Researcher: The target is arsenate reductase from Piscirickettsiaceae, possibly just one domain of it, and the binder is a nanobody.

Target sequence: MTVRLYGLSNCDQVRKARKWLEAESIAFEFVDFRKPAFTPESVQNWLTQARRDQIVNPASKAWKHLSETEQSDLMASDDQTFGQTLHAQPTLIKRPVLETDHSLIFRFNAEAYTGAFAK

Starting nanobody: QVQLQESGGGLVQAGGSLRLSCAASGNIPPNYDMGWYRQAPGKEREFVAGIFPYRGTKYADSVKGRFTISRDNAKNTVYLQMNSLKPEDTAVYYCAVINLVDPEVAVFRKYWGQGTQVTVSS

A model of the two together, with the target as the first chain:
Amino acid sequence: MTVRLYGLSNCDQVRKARKWLEAESIAFEFVDFRKPAFTPESVQNWLTQARRDQIVNPASKAWKHLSETEQSDLMASDDQTFGQTLHAQPTLIKRPVLETDHSLIFRFNAEAYTGAFAK
Amino acid sequence: QVQLQESGGGLVQAGGSLRLSCAASGNIPPNYDMGWYRQAPGKEREFVAGIFPYRGTKYADSVKGRFTISRDNAKNTVYLQMNSLKPEDTAVYYCAVINLVDPEVAVFRKYWGQGTQVTVSS
């Protein structure tokens, strides 16, 4: 089973998610948003399951810095443009993102993580 | 529990067509998302096409214009019409149902079928 955890290592929720996975002895690849393994296509793959409003963190400074028009344009953009924008500004993304063969989860939540690895 | 049964795979010459079917049964929520994925030997499983009740359809760039996803809600069946097939389309094709488990946390769960082999010879 492939397990990927996306995020920035200096984020508290990302640290909590890594600690949870390690305590549960779950092998995973950490995909740092600032490293080449994270691509605009990574975001496009999330869009096969999630809506744009489920991916974007409205509490982030990056989002609040956008004008109302820029926010609306981002939400109406095509998948390629949306992916490029979030790749360029990954602090827009609800962090961390857990991706497995069976689950996609935005932000750390211990109950949701337990469900993702339940048999 | 959701149960998925794929059919319609086989051997076809390049340029040919196949139609895959995926029948869903069990405790299926109304207005669920369904999709097709594929996995070639030695590669990761990749998205091919999806059908979403409130978001329409989506296609991978590699199949746009050649593949068409459709749904028969009365039969809980999703179809993938594959035209102008190429050797690089050779893969095991998997049907998936995508369930939004918790909208506030944005938790998504996929349930997979067993797969059907598609082989495209040149």

Where is the site?

Modeller: It spans a target strand, Ser103 to Phe106, the preceding loop with Asp101 and His102, and a helix and loop from Leu47 to Gln54. The nanobody's CDR3 pairs with the strand, backbone to backbone, while CDR2 and framework residues lie around Thr48 and Arg51. Numbering is sequential along each chain, with no antibody scheme. Every structure and binding outcome here is a computer prediction, not a measurement.

Researcher: Call the best design so far the template, with each variant made from it and compared with it. Binder Asp33, in CDR1, grazes target Gln49. I'm curious whether p.Asp33Phe leaves the target bound more firmly.

Modeller: No, much less firmly, by prediction. The variant has no reliable pose, so there are no new contacts to read. A bulky ring may simply not fit there.

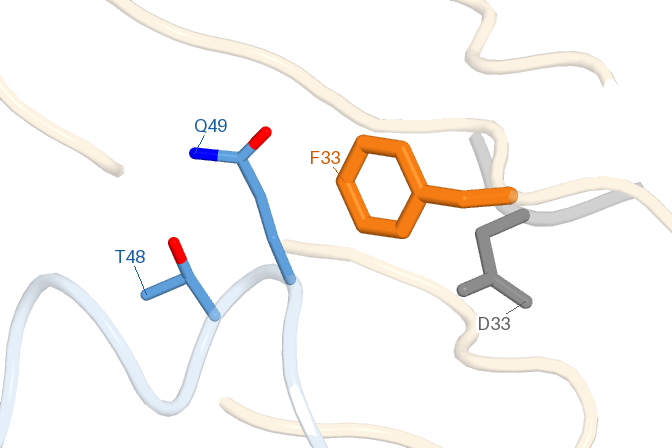
The p.Asp33Phe variant laid onto the template's pose near target Thr48 and Gln49, with the old side chain gray, the new one orange and target residues blue. In every panel, a dashed line is a polar contact in that particular model; the discussion ignores those that don't recur across predictions.

Researcher: Binder Val105, in CDR3, rests against target Asn109. Is the p.Val105Ile variant worse at binding than the template?

Modeller: No, it is predicted to be better, and becomes the template. Isoleucine meets the same Asn109. It keeps valine's branched, nonpolar shape and adds one carbon, which probably fills the space more snugly.

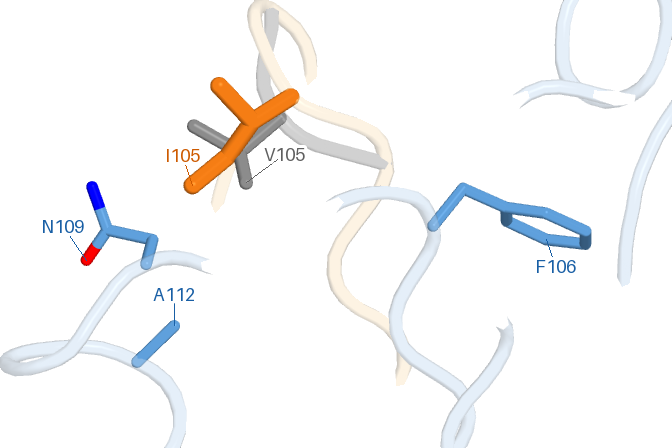
The p.Val105Ile mutation with target Phe106, Asn109 and Ala112.

Researcher: Binder Arg55, in CDR2, lies against target Arg51, and binder Arg109, in CDR3, against target His102. Is a variant with p.Arg55Ser and p.Arg109Lys worth pursuing?

Modeller: No, its predicted binding is worse. Ser55 makes no lasting contact, and Lys109 only brushes target His102, Ser103, Gly115 and Ala116. Both arginines may supply useful packing surface, but the loss can't be assigned to either mutation.

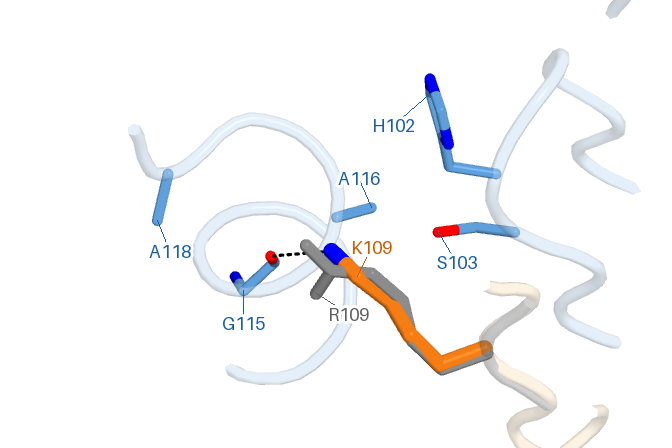
The p.Arg109Lys mutation with target His102, Ser103, Gly115, Ala116 and Ala118.

Researcher: Binder Phe52, in CDR2, sits on target Thr48, and binder Ile105 on target Asn109. How is binding affected by p.Phe52Asp with p.Ile105Ser?

Modeller: Very negatively in the prediction, and no dependable pose emerges. Two nonpolar side chains become small and polar at once, plausibly removing packing in two places. Their shares of the damage are unknown.

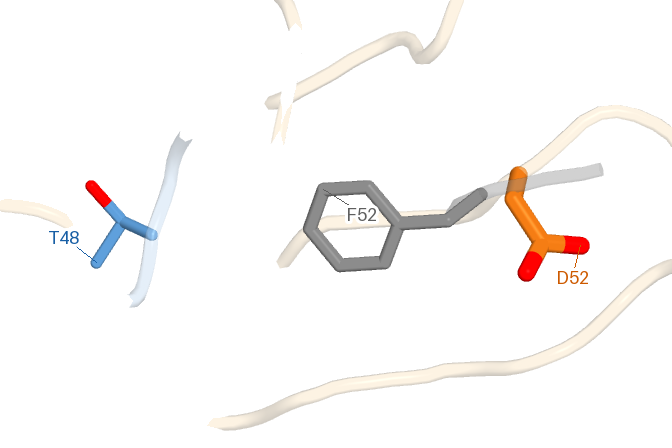
The p.Phe52Asp mutation near target Thr48, with the variant laid onto the template's pose.

Researcher: Binder Val107, in CDR3, nestles against target Ile105. Does p.Val107Glu give a firmer hold?

Modeller: No, the expected hold is far weaker. Glutamate still touches target Ile105 and reaches Ala112, while binder Trp112 loses its packing on target His102. Placing a charge against nonpolar side chains likely costs favorable contact with water and offers nothing in return.

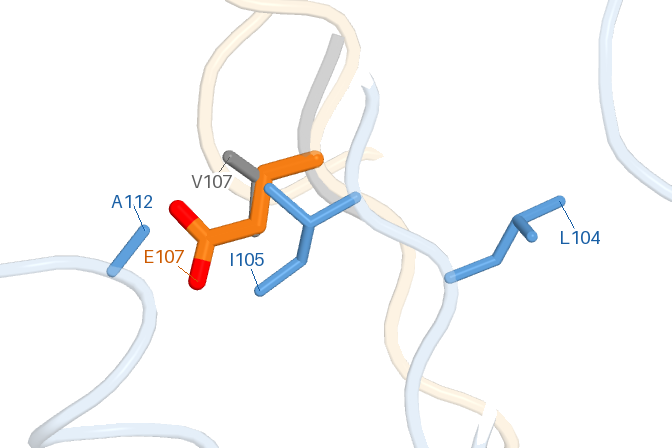
The p.Val107Glu mutation with target Leu104, Ile105 and Ala112.

Researcher: Binder Lys58, in CDR2, forms a salt bridge with target Asp79 but is also near the like charge of target Arg52. Does p.Lys58Asn bind worse than the template?

Modeller: Yes, it is modelled as worse. Asn58 hardly reaches Asp79. Binder Lys110 gains a backbone hydrogen bond to target His102, but binder Phe52, Phe108 and Trp112 lose packing on target Thr48, Gln54 and His102, respectively. The salt bridge seems to be worth more than relief from the repulsion.

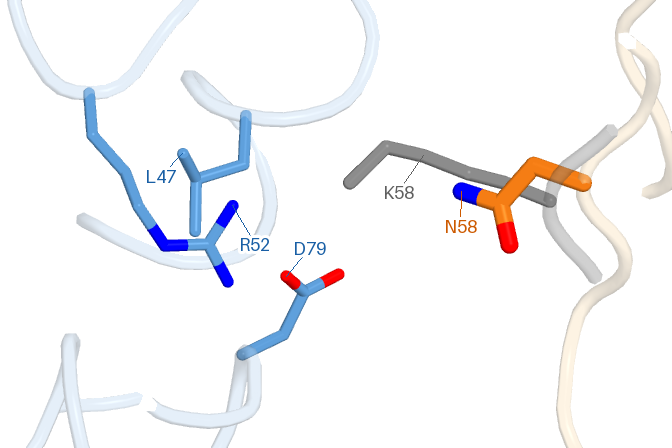
The p.Lys58Asn mutation with target Leu47, Arg52 and Asp79.

Researcher: Binder Tyr54, in CDR2, has no consistent contact with the target. Is p.Tyr54Asp worth pursuing for binding?

Modeller: Yes, it is predicted to bind better and is the new template. Asp54 just touches target Arg51. So light a contact explains little, but a negative charge may ease the repulsion between that arginine and binder Arg55.

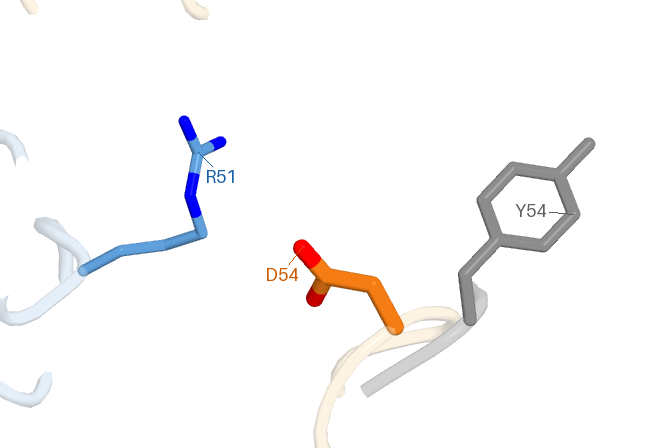
The p.Tyr54Asp mutation with target Arg51.

Researcher: Binder Lys110, in CDR3, packs against target Gln49 and His102, with a backbone-to-backbone hydrogen bond to the latter. What does p.Lys110His do to binding?

Modeller: The computed effect is negative. Histidine keeps those contacts, adds packing on target Ser103, and makes hydrogen bonds to target Gln49 and the backbone of His102 and Ser103. The contacts don't explain the decline. Perhaps lysine's positive charge or flexible reach matters more than extra bonds.

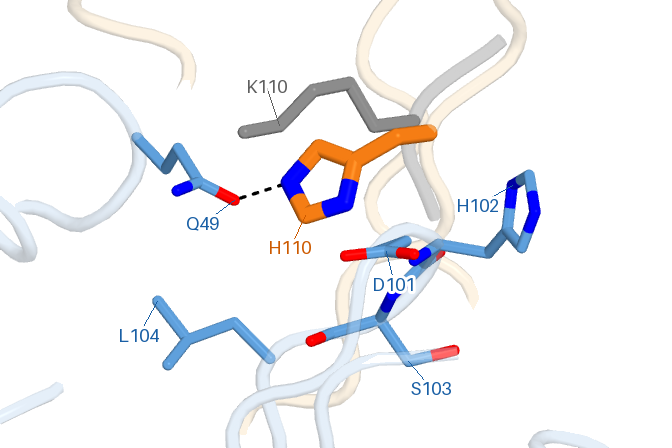
The p.Lys110His mutation with target Gln49, Asp101, His102, Ser103 and Leu104.

Researcher: With that lysine still against target Gln49 and His102, I'd like to know whether p.Lys110Gly holds the target more firmly.

Modeller: No, far less firmly, according to the prediction, and the pose is uncertain. Glycine could in principle make the backbone bond, but it has no side chain to pack and probably loosens the CDR3 strand.

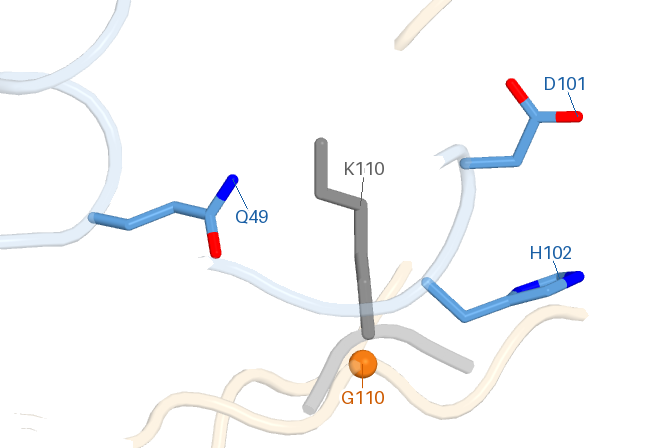
The p.Lys110Gly mutation with target Gln49, Asp101 and His102.

Researcher: Binder Phe108, in CDR3, lies among target Gln49, Ala50, Leu104 and Phe106, and its backbone pairs with Leu104. Is the p.Phe108His variant worse?

Modeller: Yes, it is predicted to be much worse. Histidine keeps the backbone pairing and the packing on target Ala50 and Leu104, and it touches and hydrogen-bonds to Gln54, but it loses Gln49 and Phe106. A smaller, more polar ring probably underfills this largely nonpolar pocket.

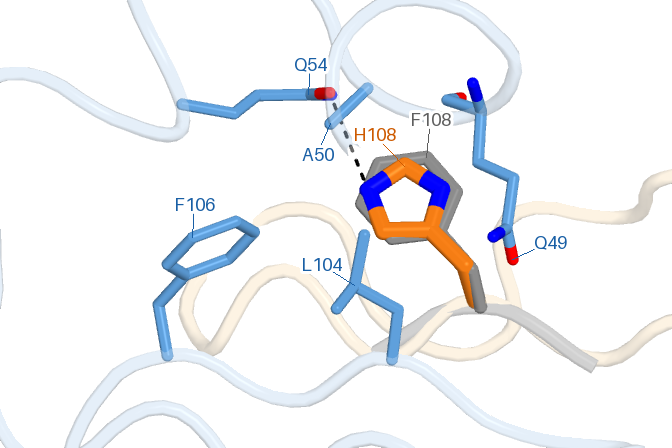
The p.Phe108His mutation with target Gln49, Ala50, Gln54, Leu104 and Phe106.

Researcher: Starting again from phenylalanine in that pocket, is p.Phe108Tyr worth pursuing?

Modeller: Yes, its modelled binding is better, so it becomes the template. Tyrosine retains phenylalanine's contacts, adds packing on target Gln54 and hydrogen-bonds to the backbone of target Arg51. Target Gln54 also gains packing from binder Leu100 and a hydrogen bond from the backbone of binder Pro103. The likely advantage is a hydroxyl that finds a partner while the full ring stays in place.

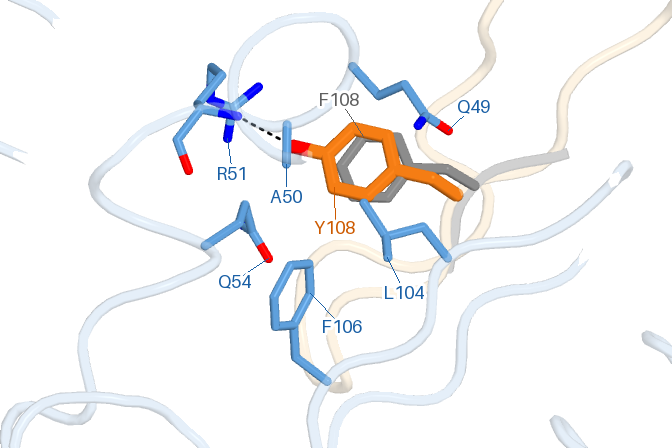
The p.Phe108Tyr mutation with target Gln49, Ala50, Arg51, Gln54, Leu104 and Phe106.

Researcher: Binder Ile28, in CDR1, makes no stable target contact, and binder Lys110 still meets target Gln49 and His102. How does binding respond to p.Ile28Leu with p.Lys110Arg?

Modeller: Positively, in the prediction, and both mutations enter the template. Leu28 has no stable contact either. Arg110 keeps lysine's contacts and adds hydrogen bonds to the backbone of target Asp101 and with His102. A long, positive side chain with more hydrogen-bond donors plausibly suits this loop, though neither mutation is assessed alone.

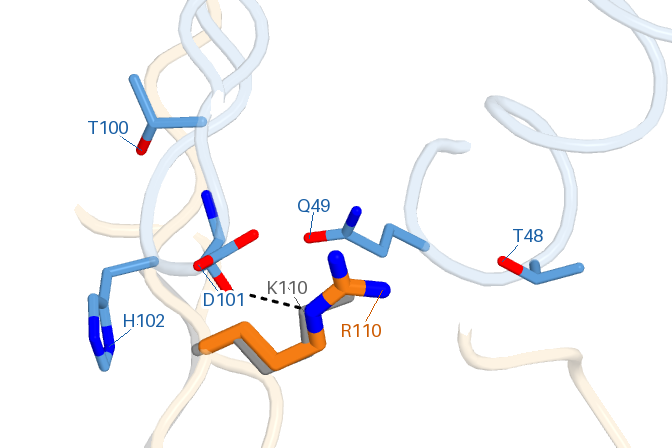
The p.Lys110Arg mutation with target Thr48, Gln49, Thr100, Asp101 and His102.

Researcher: Binder Arg109 leans on target His102. Would p.Arg109Asn leave the target more firmly bound?

Modeller: No, the predicted grip is much weaker. Asparagine hydrogen-bonds to target Ser103 but gives up the packing on His102. Arginine's long reach and flat end probably cover that ring well, which would also fit the lighter touch of lysine earlier.

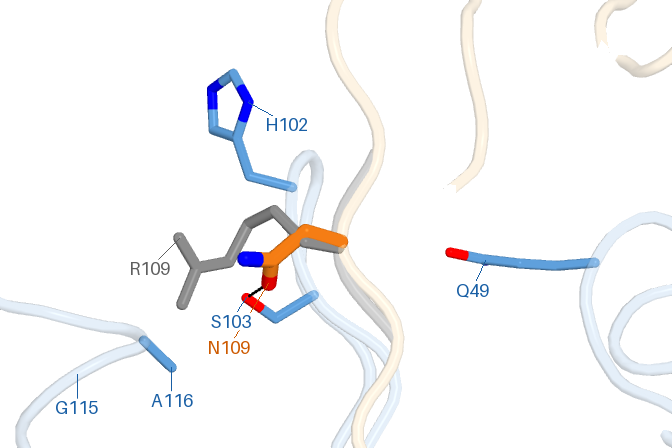
The p.Arg109Asn mutation with target Gln49, His102, Ser103, Gly115 and Ala116.

Researcher: Binder Asp33 still only skims target Gln49. Is p.Asp33Gly worse than the template?

Modeller: No, it is predicted to be about equivalent, and the template keeps aspartate. Gly33 makes no regular contact. Binder Asp54 gains a salt bridge with target Arg51, while binder Arg55 moves its charge away from Arg51 and hydrogen-bonds to the backbone of target Ala50. Binder Phe52 loses its packing on target Thr48. These shifts may cancel out. Given the phenylalanine result, position 33 seems to tolerate losing a side chain better than gaining bulk.

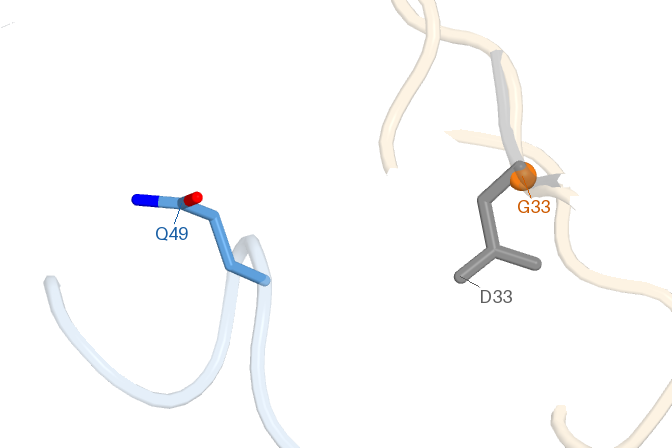
The p.Asp33Gly mutation with target Gln49.

Researcher: Binder Phe52 rests on target Thr48, and binder Ile98, in CDR3, on target Gln49. Is p.Phe52Lys with p.Ile98Val worth pursuing?

Modeller: No, it is expected to bind far worse. Val98 still meets Gln49, but Lys52 finds no steady partner. Binder Arg55 comes away from target Arg51, and binder Arg109 loses its packing on target His102. Trading a ring for a charge may unsettle CDR2, but the smaller valine could contribute too.

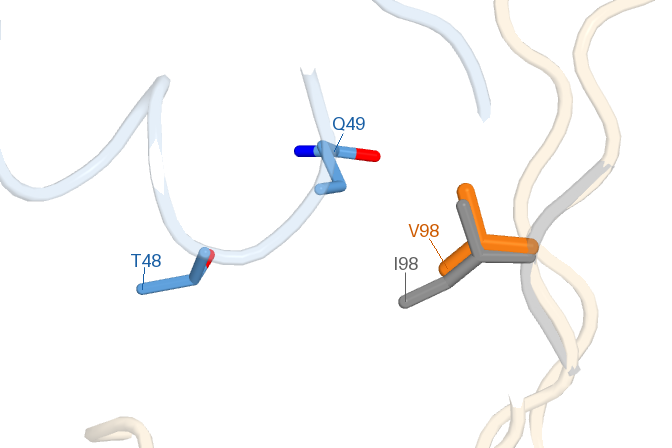
The p.Ile98Val mutation with target Thr48 and Gln49.

Researcher: Which design comes out best overall?

Modeller: The one carrying p.Ile28Leu, p.Tyr54Asp, p.Val105Ile, p.Phe108Tyr and p.Lys110Arg. It is predicted to bind far better than the starting nanobody, with a confidently modelled interface.

Final nanobody: QVQLQESGGGLVQAGGSLRLSCAASGNLPPNYDMGWYRQAPGKEREFVAGIFPDRGTKYADSVKGRFTISRDNAKNTVYLQMNSLKPEDTAVYYCAVINLVDPEIAVYRRYWGQGTQVTVSS

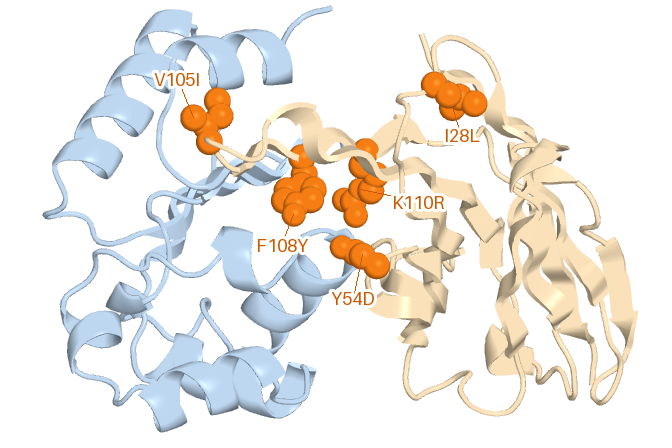
The whole final complex, with the target pale blue, the binder pale orange and side chains that differ from the start as orange spheres.

Researcher: So what does this target want from a binder?

Modeller: The predictions favor a CDR3 whose backbone pairs with target His102, Leu104 and Phe106. Along that stretch of the binder they favor isoleucine at 105 against target Asn109, nonpolar valine at 107 against target Ile105, and tyrosine at 108, filling the pocket and bonding to the target's Arg51 backbone. Around target His102 they favor arginine at binder 109 and a long, positive side chain at 110.

In CDR2 they favor Lys58 opposite target Asp79 and Asp54 near target Arg51. Keeping binder Phe52 and Arg55 looks prudent, although each is changed only alongside another mutation.

They argue against a bulky ring at binder 33, a negative charge at 107, histidine at 108, and shorter side chains at 58, 109 or 110. On this surface, a new hydrogen bond appears to help only when the existing packing and charge are preserved.